The starting design is an antibody Fv set against a rhodanese domain-containing protein from Bacillales, where it covers an acidic loop and the neighbouring helices.

Target: MKTIKPVELSNRLQKNEEVFILDVRAEEKYNHYHIKEQYIHSVNIEKTHIFDENDMESISSLPKDKEIIITCTTGNSARKCAEILAEKEFNVTLLEGGITAWKDYKATK

Starting design: VH: QVQLVQSGAEVKKPGASVKVSCKASGYTFTKYQMHWVRQAPGQGLEWMGYIWARFDYIKYNEKFKGKATMTSDTSASTAYMELSSLRSDDTAVYYCARRGSSGNNYFAYWGQGTTVTVSS VL: DIVMTQSPSTLSASVGDRVTITCKASQSISKYLAWYQQKPGKAPKLLISDASTLQSGVPSRFSGSGSGTEFTLTISSLQPDDFATYFCQQKLRSPVTFGQGTKLEIK

Predicted complex (target, then binder):
Amino acid sequence: MKTIKPVELSNRLQKNEEVFILDVRAEEKYNHYHIKEQYIHSVNIEKTHIFDENDMESISSLPKDKEIIITCTTGNSARKCAEILAEKEFNVTLLEGGITAWKDYKATK
Amino acid sequence: QVQLVQSGAEVKKPGASVKVSCKASGYTFTKYQMHWVRQAPGQGLEWMGYIWARFDYIKYNEKFKGKATMTSDTSASTAYMELSSLRSDDTAVYYCARRGSSGNNYFAYWGQGTTVTVSS
Amino acid sequence: DIVMTQSPSTLSASVGDRVTITCKASQSISKYLAWYQQKPGKAPKLLISDASTLQSGVPSRFSGSGSGTEFTLTISSLQPDDFATYFCQQKLRSPVTFGQGTKLEIK
């Protein structure tokens, strides 16, 4: 499974690359904080919709023709969701360490 | 090749329990969910739920919560479904089923079925 | 729950006939529909995935079409092996639901 570190994601954003992020946390956590920058298109689909392998409805708006960077708080739930979406032939990349690692990276800049 | 082999027919009295097994071979058992589908005599097919051993994840059809309990033994590549407090309307053939690979989200593989008969 | 309704319930036909079985969904299921064939005492067999994709090993006389709420299974020239019960199934979301079945009988 493909992964990306926070520094690598930051470098892509500095180059003005457009990035699609899927955040699989609860809506409440997403509304409180999520990765939000210029060139990021961010969507929230709570992980239980992805874990239900019968649920094609909730993921119908996700792109099949571009990379989806998947995140959660620490990366564990996002890794499971990435494996499911990969079997459904989505182009998925896991953000290593999730939101926590991203926040830590940004705090040192 | 993928093969799903189920336990044999069972005859039970009302109030008893039954545990149906489904032994998988020809693939990595934990990679795919194992679904359970029932068919009452002369009736259509009814989805009961699935277990995904890889993530310890179980999804029940709400209709069967409290009636069915799904478990697995990963070391034996075997899924189980237990039906409790059996009634005569639990009489049916019970199938295990697995989705296809690589984007085939439908039931490409089926066990041979286990007939459970509940009678006095 | 998404209700799947098949028609007809029973269909009598002769070898060589073109037959069509219809499946209606109570709401849009996009293309997320499958067709199964079941013979007495046997497990169902997947024929068609995603409304129209023929499964490996299934004869080309079988075809599926439709999207949204209305779907058809067509057998272009009925063979003796095709006498069975046919089920449609939606897998847009849980709970997965099946049509009540269409029994195809020899005339």

All structures and outcomes here are computed, so each verdict reflects a predicted interface rather than a measured affinity. Numbering is sequential along each chain.

The target loop runs from Asp52 to Asp55. Its Glu53 pairs with light-chain Lys91 and hydrogen-bonds to heavy-chain His35, while the third light-chain CDR makes backbone hydrogen bonds to target Asn54, Met56 and Glu57. The second heavy-chain CDR rests against target Phe51, Lys80 and Ile84, and the other two reach target Glu87.

## Design 1: light-chain 91 and 92

Light-chain lysine 91 to arginine, with leucine 92 to tyrosine, computes as flat for binding against the start, which remains the current lead. Arg91 keeps the hydrogen bond to target Asn54 but drops the salt bridge to Glu53. Tyr92 holds target Met56 and Glu57 much as leucine does.

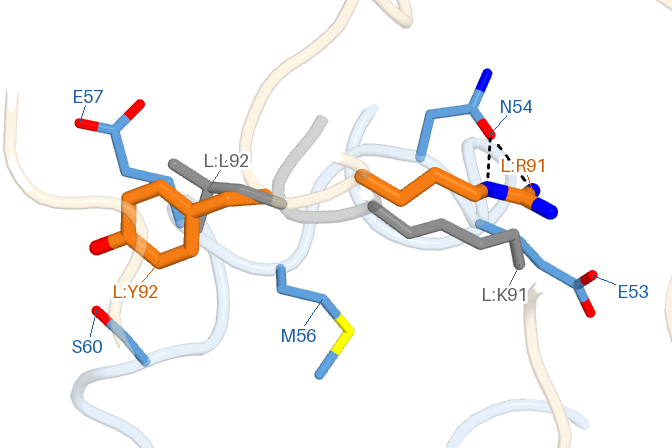
Light-chain lysine 91 to arginine and leucine 92 to tyrosine, with old side chains gray, new ones orange, and target Glu53, Asn54, Met56 and Glu57 blue. In every panel, a dashed line is a polar contact in that particular model; the discussion ignores those that don't recur across predictions.

## Design 2: heavy-chain 54

Heavy-chain arginine 54 to aspartate moves predicted affinity up, and this becomes the current lead. Arginine pairs with target Glu83 but sits near Arg79, whereas aspartate pairs with target Lys80. Relieving that repulsion while still making a salt bridge may explain the gain.

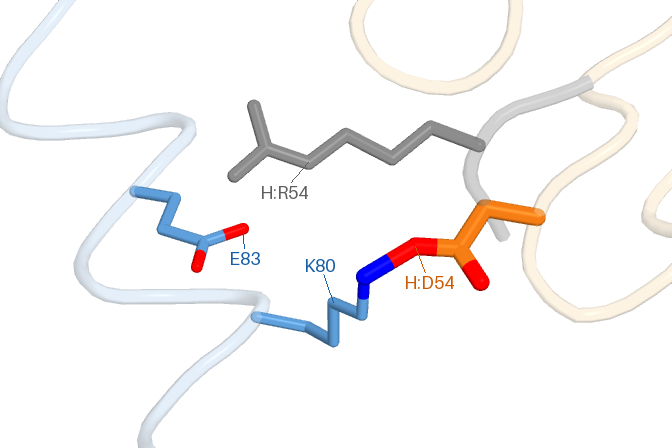
Heavy-chain arginine 54 to aspartate, beside target Lys80 and Glu83.

## Design 3: light-chain 91

After light-chain lysine 91 to arginine alone, the modelled interface is plausibly far less stable than the current lead's. The salt bridge to target Glu53 gives way to a hydrogen bond with its backbone, and heavy-chain His35 loses its bond to that glutamate. The larger guanidinium group may fit this junction poorly.

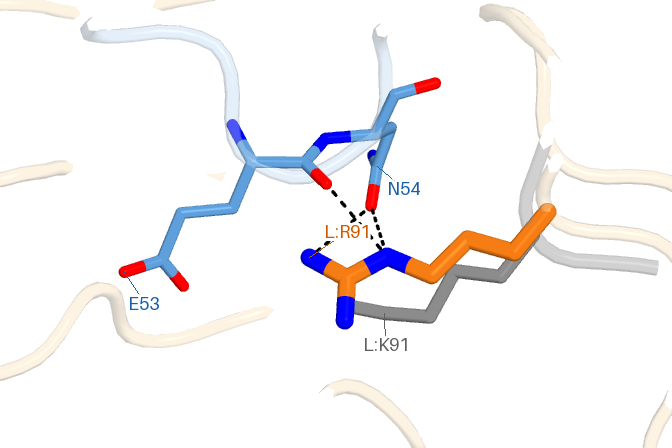
Light-chain lysine 91 to arginine, beside target Glu53 and Asn54.

## Design 4: heavy-chain 54 and 55

With heavy-chain aspartate 54 to arginine and phenylalanine 55 to leucine, the variant is predicted to bind tighter and becomes the current lead. Arg54 trades target Lys80 for Glu83 again, and Leu55 covers target Phe51 and Lys80 as the ring did. Only Leu55 now differs from the start, so it appears responsible for the net gain, though its contacts do not show why.

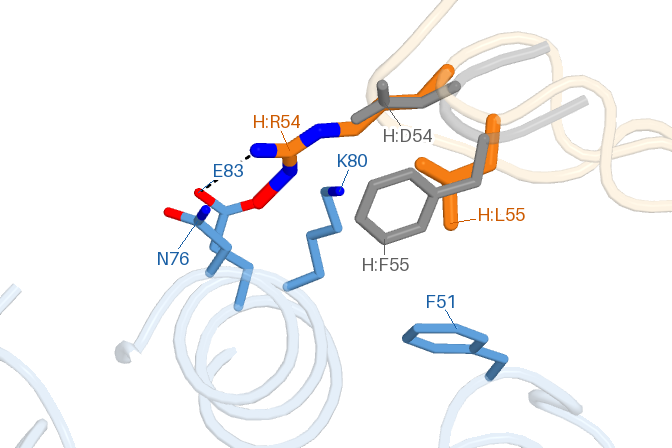
Heavy-chain aspartate 54 to arginine and phenylalanine 55 to leucine, near target Phe51, Lys80 and Glu83.

## Design 5: heavy-chain 105 and light-chain 32

Heavy-chain asparagine 105 to proline, with light-chain tyrosine 32 to tryptophan, computes as strongly negative for binding against the current lead. Proline cannot donate asparagine's hydrogen bond to the target Glu53 backbone and instead touches Met56, which Trp32 contacts just as tyrosine does. The lost bond is a reasonable suspect, but neither substitution is tested alone.

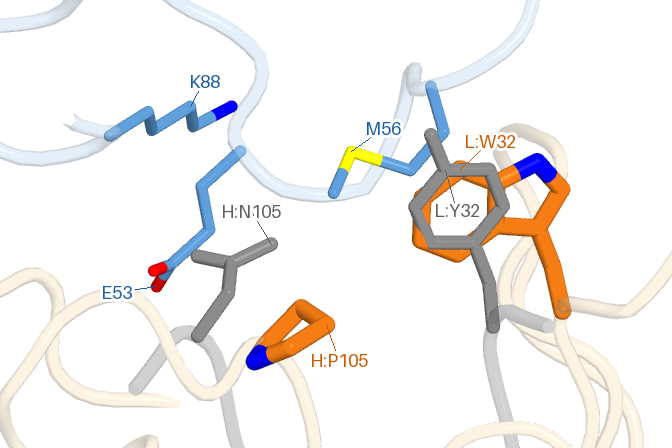
Heavy-chain asparagine 105 to proline and light-chain tyrosine 32 to tryptophan, near target Glu53, Met56 and Lys88.

## Design 6: heavy-chain 55 and 100

Heavy-chain leucine 55 to glutamate and glycine 100 to glutamate take predicted affinity down from the current lead. Glu55 gains a salt bridge to target Lys80 but leaves Phe51, and Glu100 finds no lasting partner where glycine grazes target Glu87. Either lost hydrophobic contact or added negative charge near an acidic surface could be responsible.

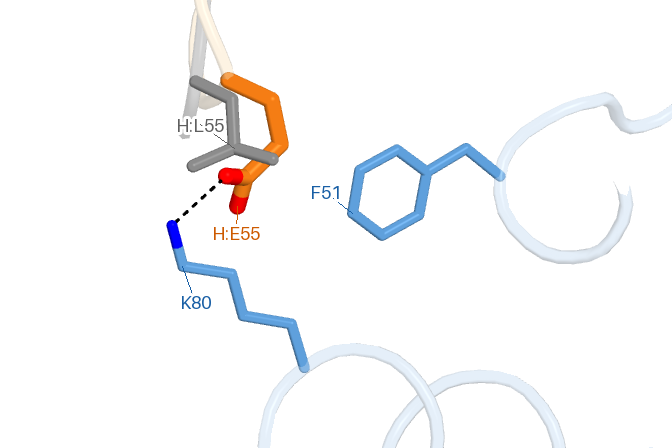
Heavy-chain leucine 55 to glutamate, beside target Phe51 and Lys80.

## Design 7: light-chain 92

After light-chain leucine 92 to tyrosine, the modelled interface is plausibly as stable as before, and the current lead stands. Both residues lie against target Met56 and Glu57 and bond to them through the backbone, which probably makes the exchange easy.

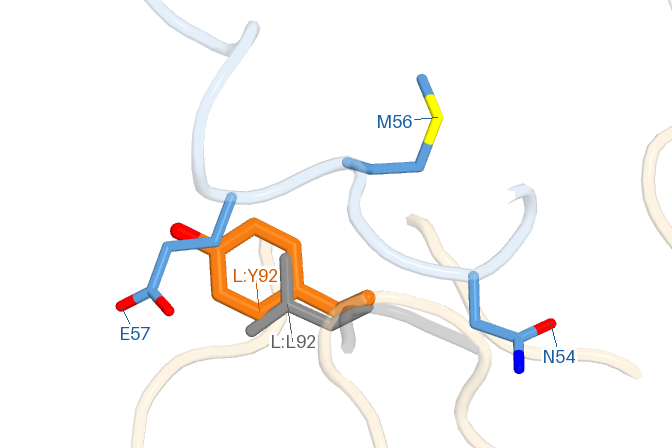
Light-chain leucine 92 to tyrosine, beside target Asn54, Met56 and Glu57.

## Design 8: light-chain 91

With light-chain lysine 91 to arginine, now alongside heavy-chain Leu55, the variant is expected to bind far more weakly than the current lead. Arginine retains both the salt bridge to target Glu53 and the hydrogen bond to Asn54. It stops packing against Asn54, and heavy-chain His35 against Glu53, but these shifts hardly explain so large a drop.

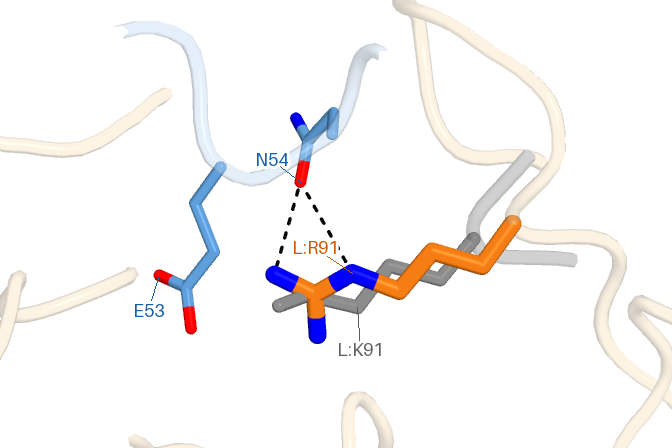
Light-chain lysine 91 to arginine, with target Glu53 and Asn54.

## Design 9: heavy-chain 50 and light-chain 92

Heavy-chain tyrosine 50 to leucine, with light-chain leucine 92 to tyrosine, computes as positive for binding, and both enter the current lead. Tyr50 presses on target Asp52, whereas leucine only brushes it and heavy-chain Tyr57 picks up that contact. Tyr92 keeps the existing contacts and is neutral alone in design 7, so the gain points to Leu50, perhaps because it gives the target loop room.

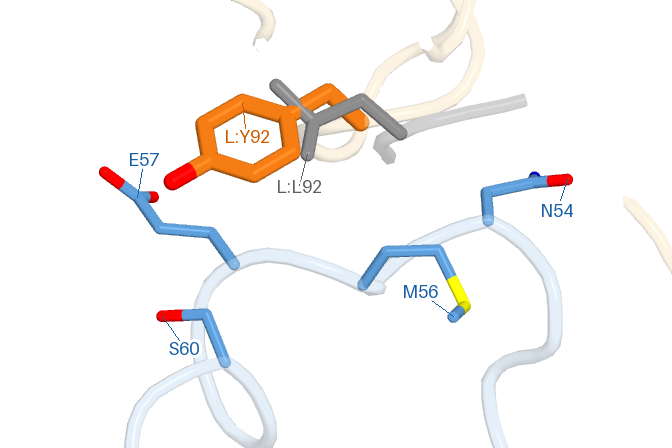
Light-chain leucine 92 to tyrosine, near target Asn54, Met56, Glu57 and Ser60.

## Design 10: heavy-chain 59 and light-chain 32

Heavy-chain lysine 59 to asparagine and light-chain tyrosine 32 to leucine leave predicted affinity flat, and neither is kept. A hydrogen bond replaces the salt bridge from position 59 to target Asp52, while Leu32 still meets target Met56. Both replacements seem to do a comparable job.

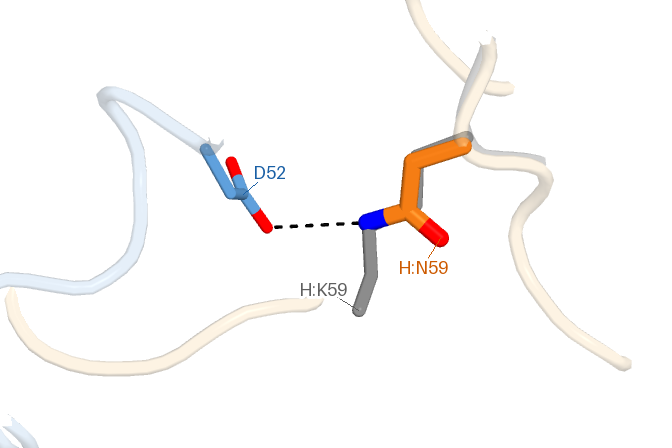
Heavy-chain lysine 59 to asparagine, beside target Asp52.

## Design 11: light-chain 92

After light-chain tyrosine 92 to aspartate, the modelled interface is plausibly less stable than the current lead's. The backbone bonds survive, but packing against target Met56 disappears and the carboxylate lies close to target Glu57. That suggests the side chain matters even where the backbone supplies the hydrogen bonds.

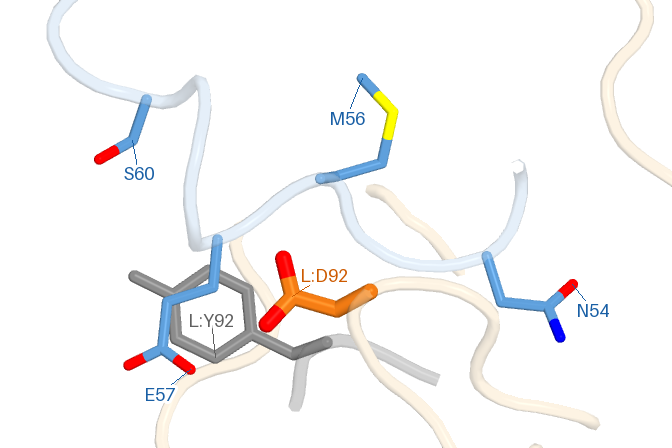
Light-chain tyrosine 92 to aspartate, near target Met56 and Glu57.

## Design 12: light-chain 93

With light-chain arginine 93 to tyrosine, the variant is predicted to bind about the same as the current lead, which stays. Packing against target Glu57 replaces the salt bridge to it. New contacts from light-chain Tyr92 to target Ser60, and from light-chain Ser94 to target Asn54 and Asp55, may compensate.

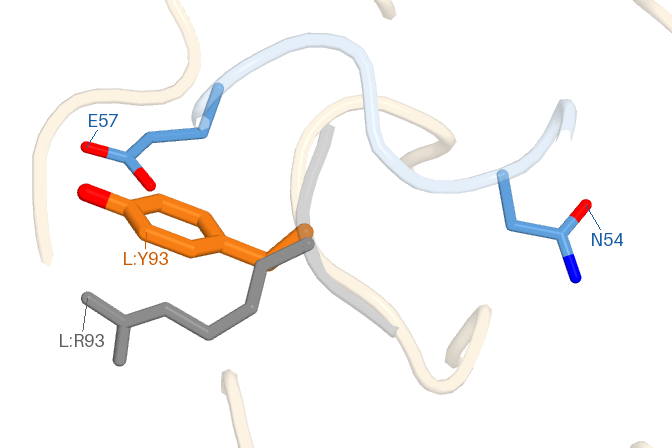
Light-chain arginine 93 to tyrosine, beside target Asn54 and Glu57.

## Design 13: heavy-chain 50 and 105

Heavy-chain leucine 50 to tyrosine, with asparagine 105 to glutamine, computes as strongly negative for binding against the current lead. Tyr50 bonds to the target Phe51 backbone and takes Asp52 back from heavy-chain Tyr57. The longer Gln105 touches target Met56 and, like proline, lacks the bond to the Glu53 backbone. Both substitutions may contribute.

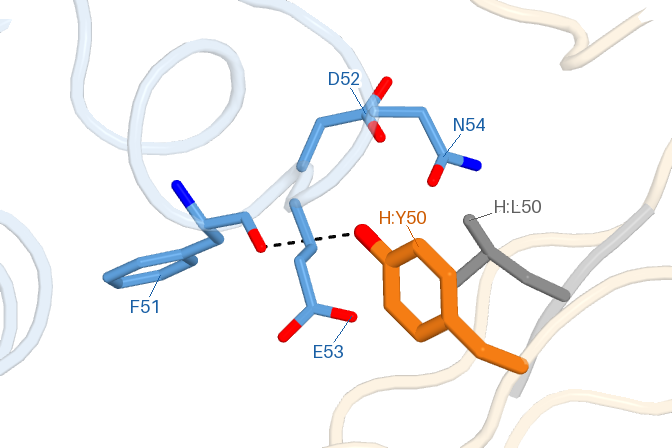
Heavy-chain leucine 50 to tyrosine, beside target Phe51 through Asn54.

## Design 14: heavy-chain 50 and light-chain 93

Heavy-chain leucine 50 to tyrosine and light-chain arginine 93 to isoleucine bring predicted affinity down from the current lead. Tyr50 again meets target Asp52, while heavy-chain Tyr57 loses target Thr48 and Asp52. Ile93 touches target Glu57 without a salt bridge. Design 12 tolerates losing that bridge, so Tyr50 is the likelier cause, although isoleucine is untested alone.

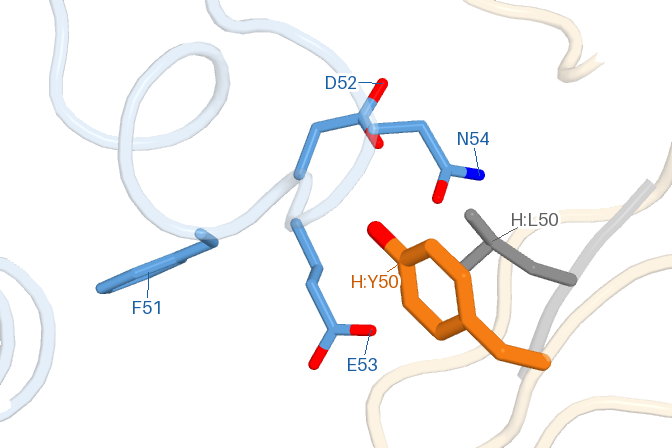
Heavy-chain leucine 50 to tyrosine, with target Phe51, Asp52, Glu53 and Asn54.

## Design 15: heavy-chain 50 and light-chain 91

After heavy-chain leucine 50 to tyrosine and light-chain lysine 91 to arginine, the modelled interface is plausibly far less stable than the current lead's. Tyr50 returns to target Phe51 and Asp52. Arg91 loses the salt bridge to target Glu53 and approaches the like-charged Lys88, while heavy-chain His35 releases Glu53. This echoes designs 3 and 8, though arginine's neutral showing in design 1 remains unexplained.

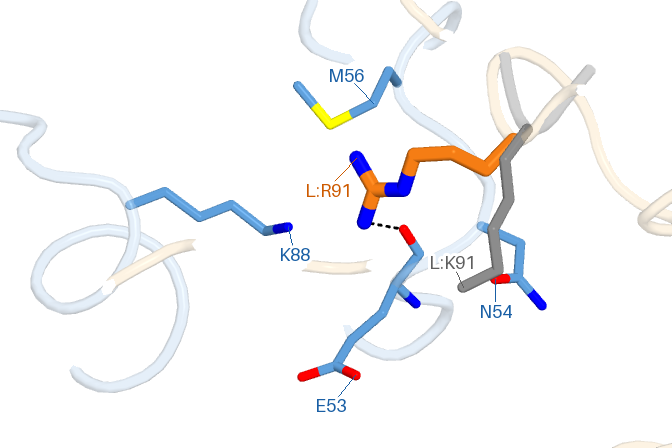
Light-chain lysine 91 to arginine, near target Glu53, Asn54, Met56 and Lys88.

## Design 16: light-chain 32

With light-chain tyrosine 32 to asparagine, the variant is expected to bind about as well as the current lead, which is retained. Asparagine still reaches target Met56, so the aromatic ring appears dispensable.

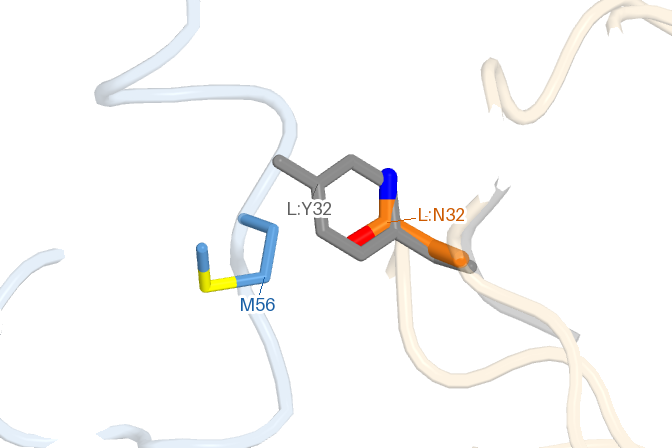
Light-chain tyrosine 32 to asparagine, beside target Met56.

## The overall lead and the target's preferences

Design 9 is the best overall, with a confidently modelled interface and far better predicted binding than the start. It carries heavy-chain tyrosine 50 to leucine and phenylalanine 55 to leucine, plus light-chain leucine 92 to tyrosine.

Final design: VH: QVQLVQSGAEVKKPGASVKVSCKASGYTFTKYQMHWVRQAPGQGLEWMGLIWARLDYIKYNEKFKGKATMTSDTSASTAYMELSSLRSDDTAVYYCARRGSSGNNYFAYWGQGTTVTVSS VL: DIVMTQSPSTLSASVGDRVTITCKASQSISKYLAWYQQKPGKAPKLLISDASTLQSGVPSRFSGSGSGTEFTLTISSLQPDDFATYFCQQKYRSPVTFGQGTKLEIK

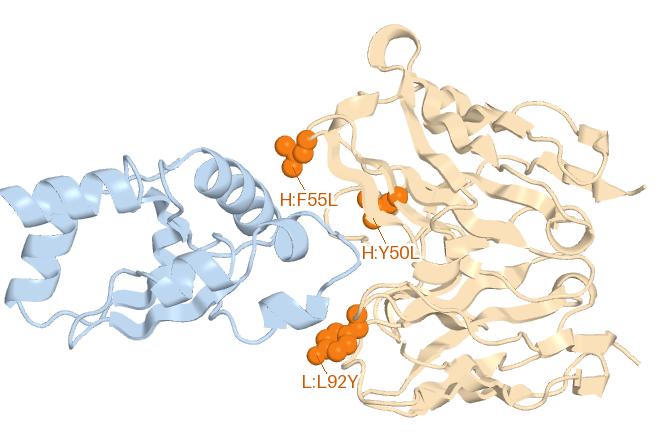
The final complex, with the target pale blue, the binder pale orange and side chains that differ from the start as orange spheres.

The predictions favor a closely fitted polar setting for target Glu53, with light-chain Lys91 supplying the charge, heavy-chain Gln33 and His35 hydrogen bonds, and heavy-chain Asn105 a bond to its backbone. Beside this, they favor leucine over the original aromatics at heavy-chain 50 and 55, with heavy-chain Trp52 on target Ile84 and heavy-chain Tyr57 on target Thr48, Phe51 and Asp52. Light-chain 92 is best served by leucine or tyrosine covering target Met56, while light-chain 32 and 93 and heavy-chain 59 appear more forgiving.

The predictions argue against arginine at light-chain 91 and aspartate at light-chain 92. Less firmly, because the evidence comes from paired substitutions, they also discourage proline or glutamine at heavy-chain 105 and glutamates at heavy-chain 55 and 100.